Side-chain replacements in a nanobody designed against CutA

The target was the divalent-cation tolerance protein CutA from Sphingomonadaceae: MSDIALLQTTFGTAEEAEAVARVLVEEGLAACVNVMASCTSIFHWKDAVQTEVETPVLFKTSMARALALRDRLIELHSYDLPMIELWPAAATEDGARWIEETLAR

The starting nanobody, numbered sequentially along its chain, was: QVQLQESGGGLVQPGGSLRLSCAASGSFSSINIVGWYRQVPGKERELVATIFPNGATYFADSARGRFTISRGNAKNTVYLQMNNLKPEDTAVYYCWSIPKGYSFGGTWGQGTQVTVSS

A model of the two together, with the target as the first chain:
């Protein structure tokens, strides 16, 4: 098992999610991006509990590129305060190698 | 509330050029993400090009090298310049935009037809 980096956020629409994902792959900051089915988000905002539909996205990258990916995602994301979670994950040897080779291109 | 209107479509011969415009009728600033999608009947819409507030751009492989995207001086217009058009570029082209800050929904234009035929 070799570590890769996972990064997760949500977008307000699938269209934004696709646009940002494609830029981050093209720039070599993410090796793979999963744009997922919509979710229901429940949260406090302006003194009330809000319900919104969002598009979750999972980015897969190397440990070496994780912070650069995060910083670029912040620049591209339309939210003023996007929630972005980053963690290491154990991947299969083949999976981790594919990530490294894809990003080396 | 922002409304988007595309214009500049039409009939053009292969190898020709068209400039599509996306104009906003309400608040529309350089901080909006603006994208162009296209749709051929019977197929899903596909992303063609995007321009971000910080100036970053994306182009689909089918558009790269032939299309450019830019913001107008008035900051309420985005242009898609399409050069060396091919029959496979025939589609309805849609402008899409989302404002920065409160992004739980985007706005679509009504579309403009581009037809590339001899």
């Amino acid at each position: 098992m070799s570590d890769i980096a996972l990064l997760q956020t949500t977008f307000g629409t699938a269209e934004e999610a696709e646009a940002v994902a494609r830029v981050l792959v093209e720039e070599g900051l993410a090796a793979c991006v999963n744009v997922m089915a919509s979710c229901t988000s429940i949260f406090h905002w302006k003194d009330a509990v809000q319900t919104e539909v969002e598009t979750p996205v999972l980015f897969k990258t190397s440990m070496a590129r994780a912070l650069a990916l995060r910083d670029r995602l912040i620049e591209l994301h339309s939210y003023d305060l996007p929630m972005i979670e980053l963690w290491p994950a154990a991947a299969t040897e083949d999976g981790a190698r594919w990530i490294e080779e894809t990003l080396a291109r | 509330q922002v409304q988007l209107q595309e214009s500049g479509g039409g009939l053009v011969q292969p190898g020709g050029s068209l400039r599509l415009s996306c104009a906003a009728s309400g608040s529309f600033s350089s901080i909006n993400i603006v994208g162009w999608y296209r749709q051929v009947p019977g197929k899903e819409r596909e992303l063609v090009a995007t321009i971000f507030p910080n100036g970053a751009t994306y182009f689909a492989d089918s558009a790269r090298g032939r299309f450019t995207i830019s913001r107008g001086n008035a900051k309420n217009t985005v242009y898609l310049q399409m050069n060396n058009l091919k029959p496979e570029d025939t589609a309805v082209y849609y402008c899409w935009s989302i404002p920065k800050g409160y992004s739980f929904g985007g706005t679509w234009g009504q579309g403009t037809q581009v037809t590339v035929s001899s």

Every gain, loss and unchanged result below, like every structure, was computed rather than measured.

The first variant changed binder Thr57 to Ser, Gly101 to Ile and Ser103 to Gly, and the predicted effect was strongly negative. In the starting design, Gly101 in CDR3 formed a backbone-to-backbone hydrogen bond with target Ser78, while Ser103 rested on target Tyr79 and Thr57 grazed target Val23. The variant could not be placed reliably on the target. A branched isoleucine may have obstructed the close backbone approach that glycine allowed. The starting design remained the parent, the design on which the next variant was built.

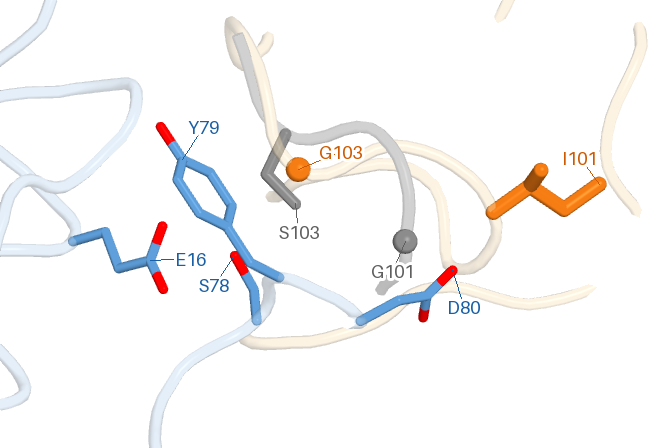
Binder Gly101 to Ile and Ser103 to Gly near target Ser78 and Tyr79, with old side chains gray, new ones orange and target residues blue. Throughout, dashed lines are the polar contacts of just the one model drawn; the description keeps to bonds found in a majority of the models.

Changing binder Ala56 to Thr and Tyr102 to Arg was predicted to be highly beneficial. Alanine in CDR2 had only just reached target Arg72 and Leu76, whereas threonine, which offers both a hydroxyl and a methyl group, lay against both and hydrogen-bonded to the arginine. Position 102 gave up its contact with target Trp45 for a light touch on target Tyr79 and Leu81. The contacts suggested threonine as the source of the gain, but it was not tested alone. This variant became the parent.

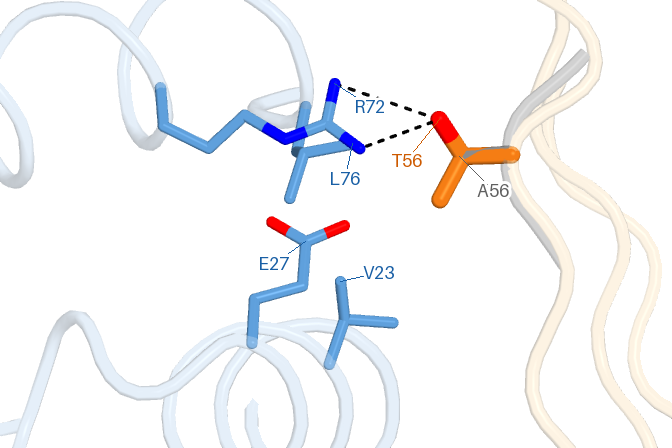
Binder Ala56 to Thr beside target Val23, Arg72 and Leu76.

Binder Thr56 to Ser with Phe104 to Ile was predicted to be severely damaging, and no dependable binding arrangement emerged. Serine retained a hydroxyl but lacked the methyl group that probably helped threonine fit against target Leu76. Isoleucine removed the ring that had lain along target Glu52 and Glu54. Either loss could have mattered.

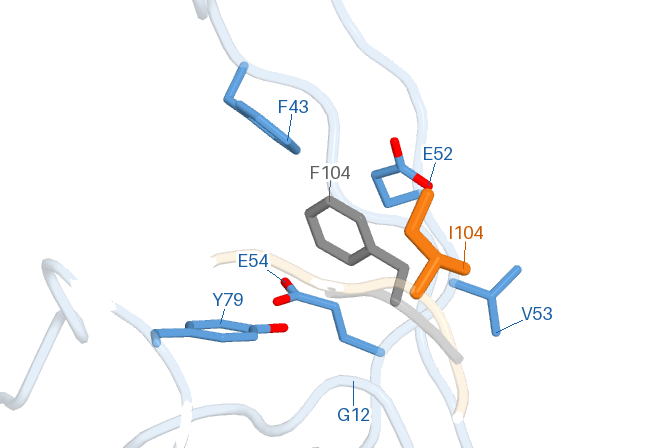
Binder Phe104 to Ile among target Phe43, Glu52, Glu54 and Tyr79.

For binder Phe52 to Val and Trp96 to His, the predicted effect was strongly negative. Phe52 had covered a hydrophobic patch formed by the target's helical residues Ala19, Val20, Val23 and Leu76, and Trp96 had leaned on target Glu15 and Glu16. With both side chains made smaller, the nanobody was modelled in a different position, with valine against target Met63 and Ala64 and histidine brushing target Leu67. The large rings had plausibly helped hold it at the original site.

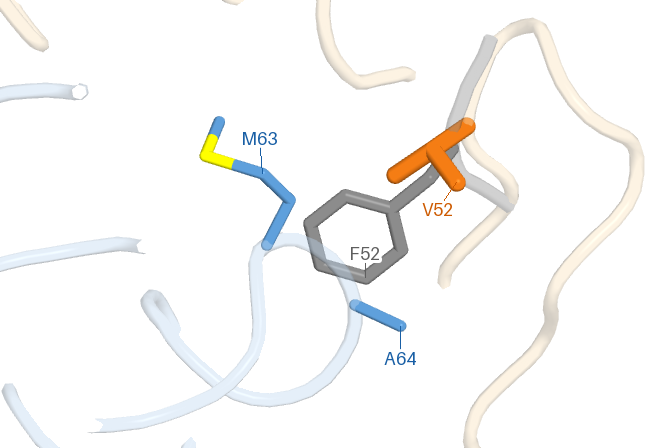
Binder Phe52 to Val near target Met63 and Ala64, with the parent superimposed on the variant's pose.

The next variant combined binder Arg102 to Gly with Ser103 to Ile and was predicted to be deleterious. Glycine lost arginine's faint contacts with target Tyr79 and Leu81. Isoleucine settled on target Trp45, whereas serine had skimmed target Gly12 and Tyr79. Elsewhere, binder Tyr37 gained a hydrogen bond to the backbone of target Glu15, but binder Asp61 came close to target Glu26. Repulsion between those negative charges may have offset the new contacts.

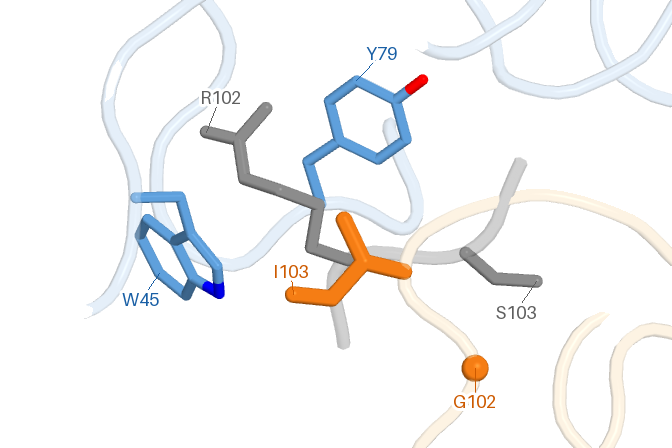
Binder Arg102 to Gly and Ser103 to Ile near target Trp45 and Tyr79, with the parent superimposed on the variant's pose.

Replacing binder Phe52 with Trp and Gly101 with Arg had a negative predicted effect. Tryptophan covered the same hydrophobic patch as phenylalanine and added a hydrogen bond to the backbone of target Leu76. Arginine, however, kept only a glancing contact with target Ser78, where glycine had bonded backbone to backbone. That loss offered the simpler explanation, although a cost from the larger ring could not be excluded.

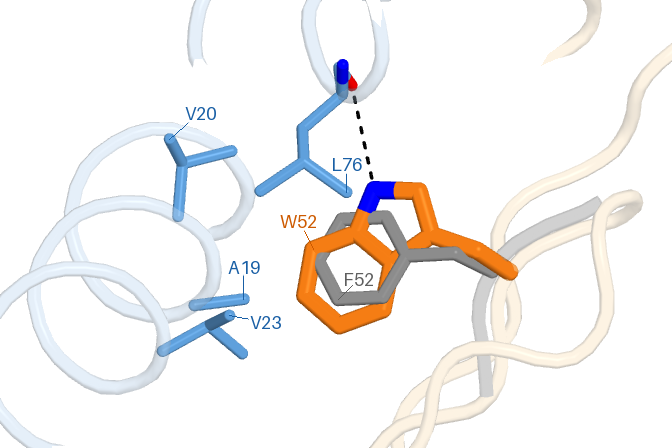
Binder Phe52 to Trp beside target Ala19, Val20, Val23 and Leu76.

Binder Tyr58 to Lys, together with Gly101 to Ala, was predicted to be highly deleterious. The modelling gave no trustworthy complex. Tyrosine had spread across target Arg22, Val23 and Glu26, a surface that a thin, flexible lysine would probably cover poorly while bringing positive charge near the arginine. Even alanine's small methyl group might also have disturbed the backbone bond to target Ser78.

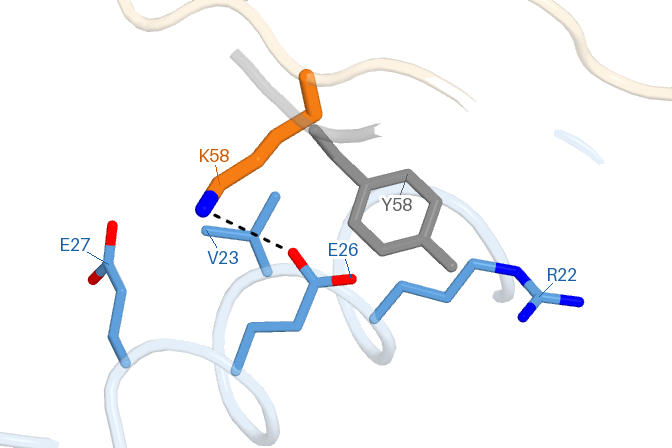
Binder Tyr58 to Lys beside target Arg22, Val23 and Glu26.

With binder Ser103 to Leu and Phe104 to Ile, the predicted effect was negative. Leucine made firmer contact with target Tyr79 than serine had. Isoleucine kept the ring's contact with target Glu52 but exchanged target Glu54 for Gly12 and Tyr79, and binder Trp96 reached target Thr13. These contacts did not explain the decline, which showed that added packing need not improve a prediction.

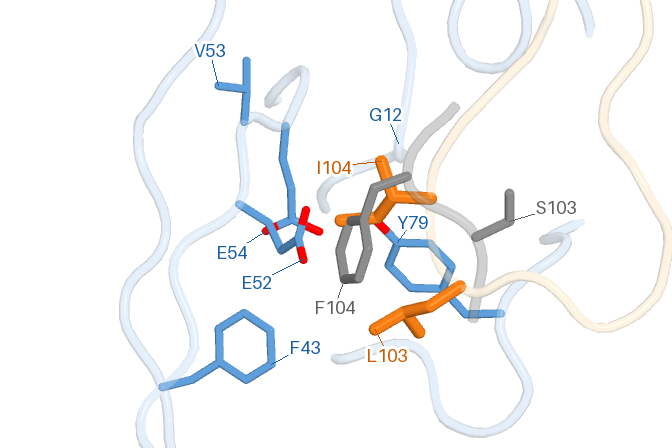
Binder Ser103 to Leu and Phe104 to Ile near target Gly12, Glu52, Glu54 and Tyr79.

The pairing of binder Phe52 to Arg and Pro99 to Glu was predicted to be very damaging, leaving the nanobody without a credible placement. Proline had made only marginal contact with target Ser78, though it may have shaped CDR3. The likelier problem was a charged arginine facing target Ala19, Val20, Val23 and Leu76, whose side chains could offer nothing in return for the water it would shed.

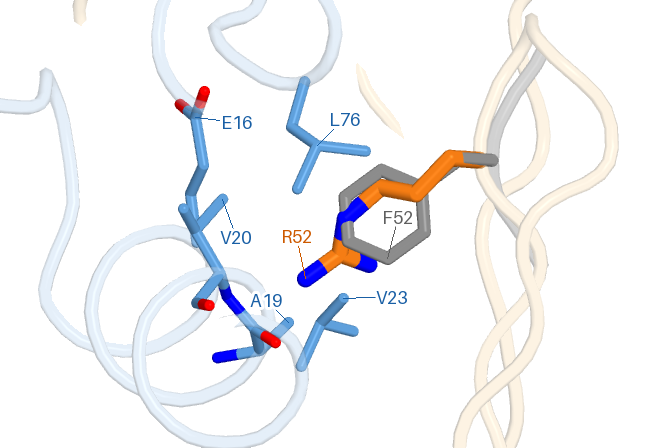
Binder Phe52 to Arg near target Ala19, Val20, Val23 and Leu76, with the variant superimposed on the parent's pose.

Binder Asn32 to His and Tyr58 to Trp were together predicted to be advantageous. Asparagine in CDR1 had made no lasting contact, but histidine hydrogen-bonded to the backbone of target Leu76 and rested against target Ser78. Tryptophan preserved the aromatic cover over target Arg22, Val23 and Glu26 and added a hydrogen bond to the glutamate, as its ring NH allows. Either replacement could have contributed, and both passed into the new parent.

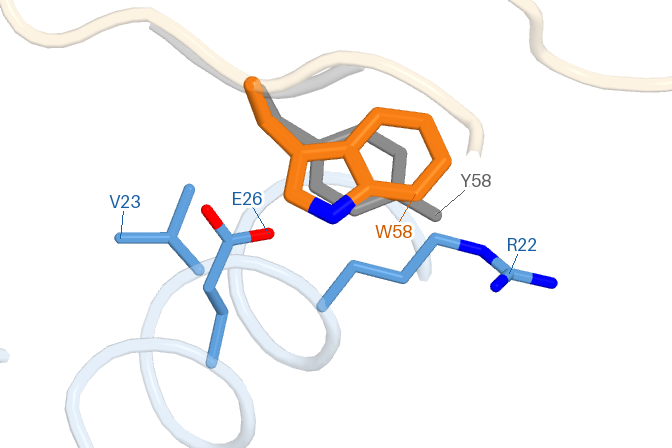
Binder Tyr58 to Trp beside target Arg22, Val23 and Glu26.

Changing binder Phe52 to Ser and Arg102 to Glu had a large negative predicted effect. Of the hydrophobic patch, the small polar serine reached only target Val23. Glutamate traded arginine's packing against target Tyr79 for a backbone hydrogen bond to target Ser78. Neighbours shifted too: binder His32 left target Ser78, and binder Thr56 lost its bond to target Arg72. This suggested that the phenyl ring also helped to position the surrounding loops.

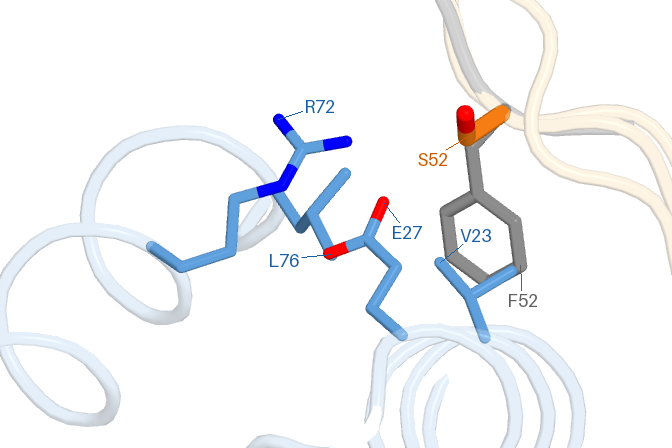
Binder Phe52 to Ser near target Val23, Arg72 and Leu76, with the parent superimposed on the variant's pose.

A variant carrying binder Phe52 to Tyr and Gly101 to Leu was predicted to be strongly deleterious. Tyrosine stayed on target Val20 and Leu76 but lost Ala19 and Val23, perhaps because its hydroxyl fitted poorly on the nonpolar surface. Leucine lay against target Asp80, and glycine's backbone bond to target Ser78 disappeared. The damage could have come from either site.

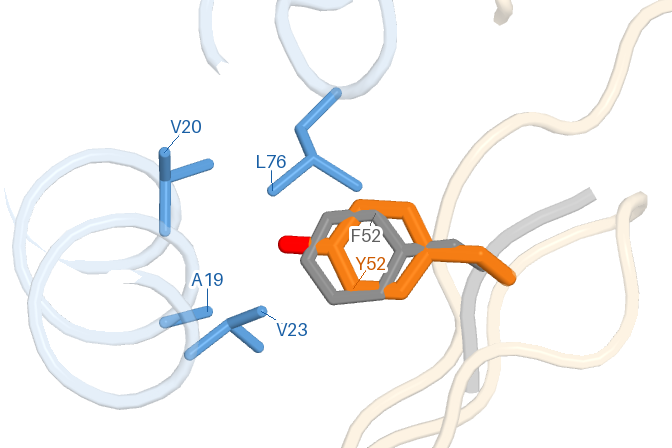
Binder Phe52 to Tyr beside target Ala19, Val20, Val23 and Leu76.

Binder Lys100 to Arg with Ser103 to Gly was predicted to be neutral. Arginine lost lysine's hydrogen bond to the backbone of target His77 and merely brushed target Ser78, while glycine gave up slight contacts with target Gly12 and Tyr79. Binder Trp58 also lost its bond to target Glu26, and binder Ile33 gained contact with target Ala19. The lost bonds therefore seemed dispensable or compensated for. The parent was kept.

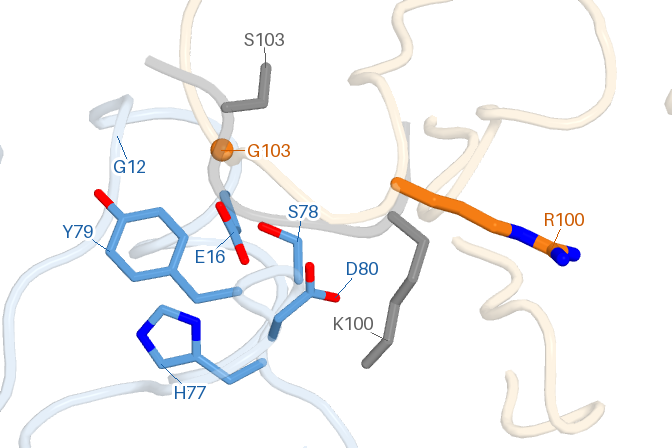
Binder Lys100 to Arg and Ser103 to Gly near target Gly12, His77, Ser78 and Tyr79.

The replacements Ile98 to Leu and Pro99 to Ala in the binder were predicted to be tolerated, with no clear gain, and were not adopted. Isoleucine had lightly touched target Thr13, Glu16 and Ser78, whereas leucine sat more firmly on Glu16 alone. Alanine dropped proline's marginal contact with target Ser78. The rigid proline ring was apparently not essential here.

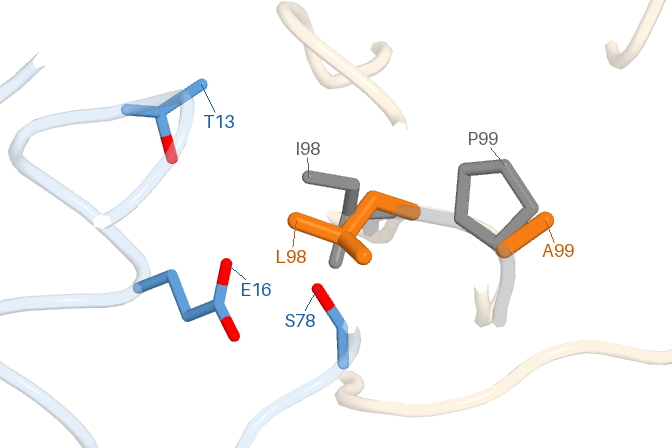
Binder Ile98 to Leu and Pro99 to Ala near target Thr13, Glu16 and Ser78.

At the same binder positions, Ile98 to Thr and Pro99 to Arg had essentially no predicted effect, so the parent stayed. Threonine rested on target Glu16 as leucine had, and arginine grazed target Ser78 as proline had. The acceptance of such different chemistries suggested that these side chains contributed little to the interface.

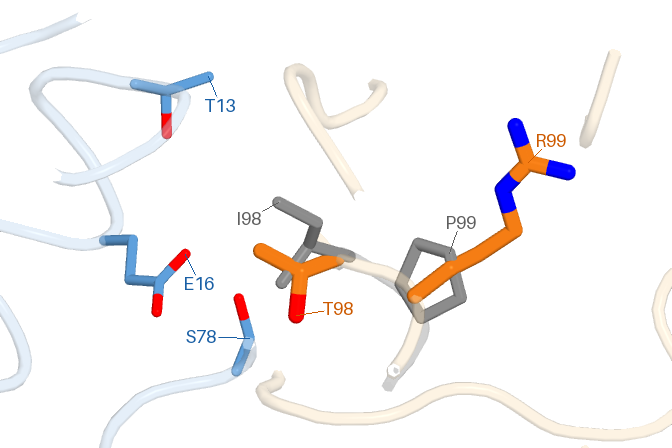
Binder Ile98 to Thr and Pro99 to Arg near target Thr13, Glu16 and Ser78.

Binder Thr50 to Leu combined with Phe52 to Tyr was predicted to be damaging. Leucine pressed more closely on target Ala19 than threonine had, but tyrosine retained only target Leu76 from the hydrophobic patch. Binder Thr56 also came away from target Val23 and Leu76. A new hydrogen bond between binder Asn54 and target Glu75 apparently did not make up for the reduced nonpolar cover.

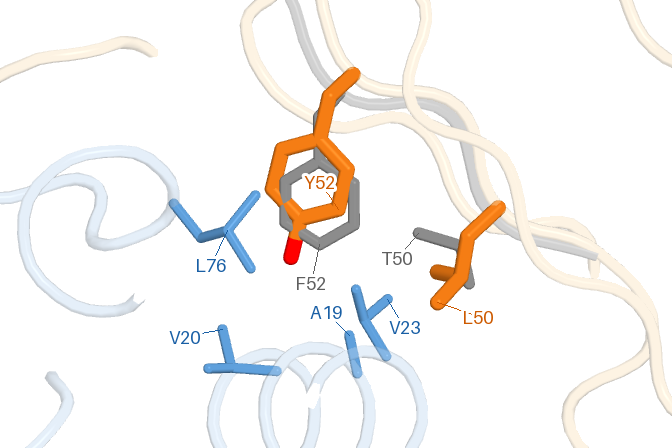
Binder Thr50 to Leu and Phe52 to Tyr beside target Ala19, Val20, Val23 and Leu76.

For binder Pro53 to Ile, Pro99 to Ala and Ser103 to Gly, the predicted effect was positive. Direct contacts did not account for it: position 53 made no persistent contact before or after, position 99 still skimmed target Ser78, and position 103 lost its faint contacts. Elsewhere, binder His32 gained a hydrogen bond to the backbone of target His77, while binder Trp58 lost its bond to target Glu26. Since the replacements at 99 and 103 had each appeared in neutral variants, removing Pro53 may have helped by letting CDR2 adjust, but no variant isolated it. All three were carried into the new parent.

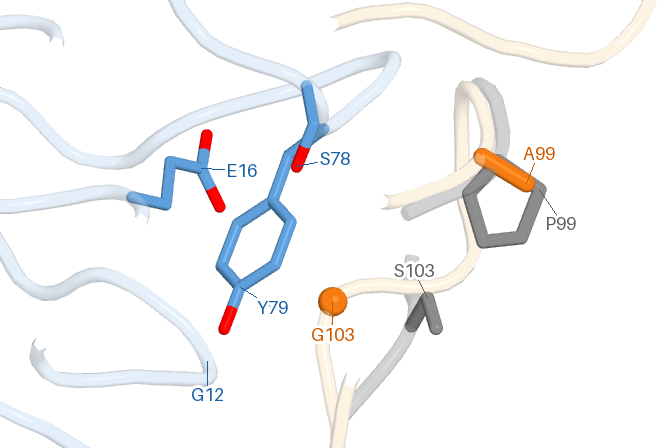
Binder Pro99 to Ala and Ser103 to Gly near target Gly12, Glu16, Ser78 and Tyr79.

Changing binder Thr56 to Gln and Gly103 to Leu was predicted to be highly deleterious. Glutamine kept the hydrogen bond to target Arg72 and the contact with target Val23 but lost target Leu76. Leucine, like glycine before it, found no stable partner. As with the earlier serine at 56, hydrogen-bonding ability seemed insufficient without threonine's compact branched shape, although leucine could also have carried a cost.

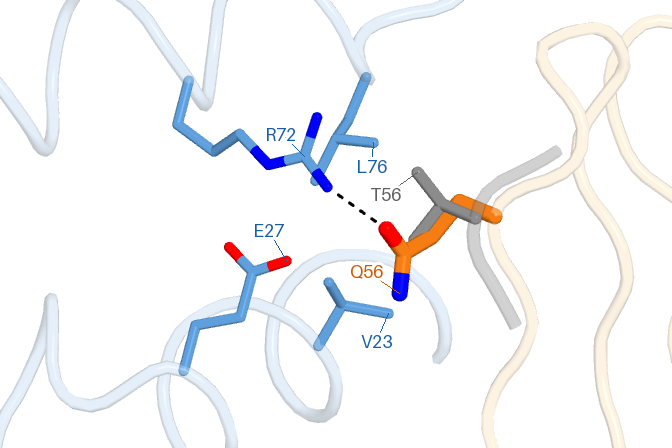
Binder Thr56 to Gln beside target Val23, Arg72 and Leu76.

The best design overall carried Asn32 to His, Pro53 to Ile, Ala56 to Thr, Tyr58 to Trp, Pro99 to Ala, Tyr102 to Arg and Ser103 to Gly. Their combined predicted effect relative to the start was strongly positive, and the interface was modelled with confidence.

Its sequence was: QVQLQESGGGLVQPGGSLRLSCAASGSFSSIHIVGWYRQVPGKERELVATIFINGTTWFADSARGRFTISRGNAKNTVYLQMNNLKPEDTAVYYCWSIAKGRGFGGTWGQGTQVTVSS

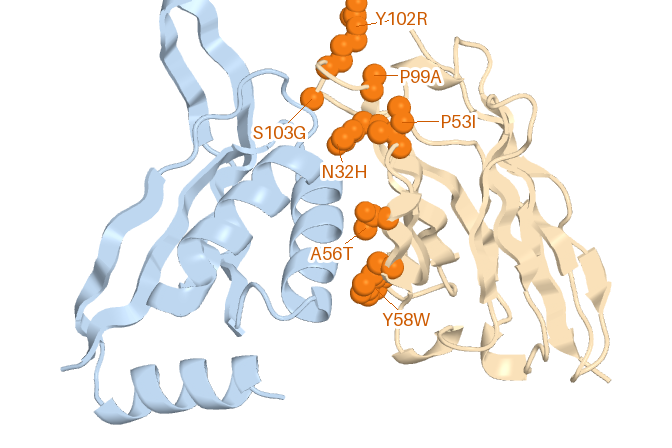
The whole final complex, with the target pale blue, the binder pale orange and side chains that differ from the start as orange spheres.

Against this target, the predictions favored a CDR2 that covered the exposed helical surface, although each preference was inferred from replacements made in combination. Binder position 52 was best served by phenylalanine on target Ala19, Val20, Val23 and Leu76. Position 56 suited threonine, which joined nonpolar contact on target Val23 and Leu76 to a hydrogen bond with target Arg72. Position 58 suited a broad aromatic ring across target Arg22, Val23 and Glu26.

The predictions also favored hydrogen bonds to the target backbone from Leu76 to Ser78, supplied by binder His32, Gly101 and the more replaceable Lys100. Around these, binder Ile33, Leu47, Trp96 and Trp108 lay along the target helix between Glu15 and Ala19, and binder Arg64 formed a salt bridge with target Glu26, though of these only Trp96 was ever varied. Binder positions 98 and 99 were permissive.

The changes to avoid, as far as the predictions went, were a smaller, larger or more polar residue at binder position 52, any side chain at 101, serine or glutamine at 56, and loss of the ring at 58. Bulky aliphatic residues at 103 and isoleucine at 104 also appeared only in variants that fared worse. New contacts elsewhere never rescued a variant that had uncovered the hydrophobic patch or lost the bond between binder position 101 and target Ser78.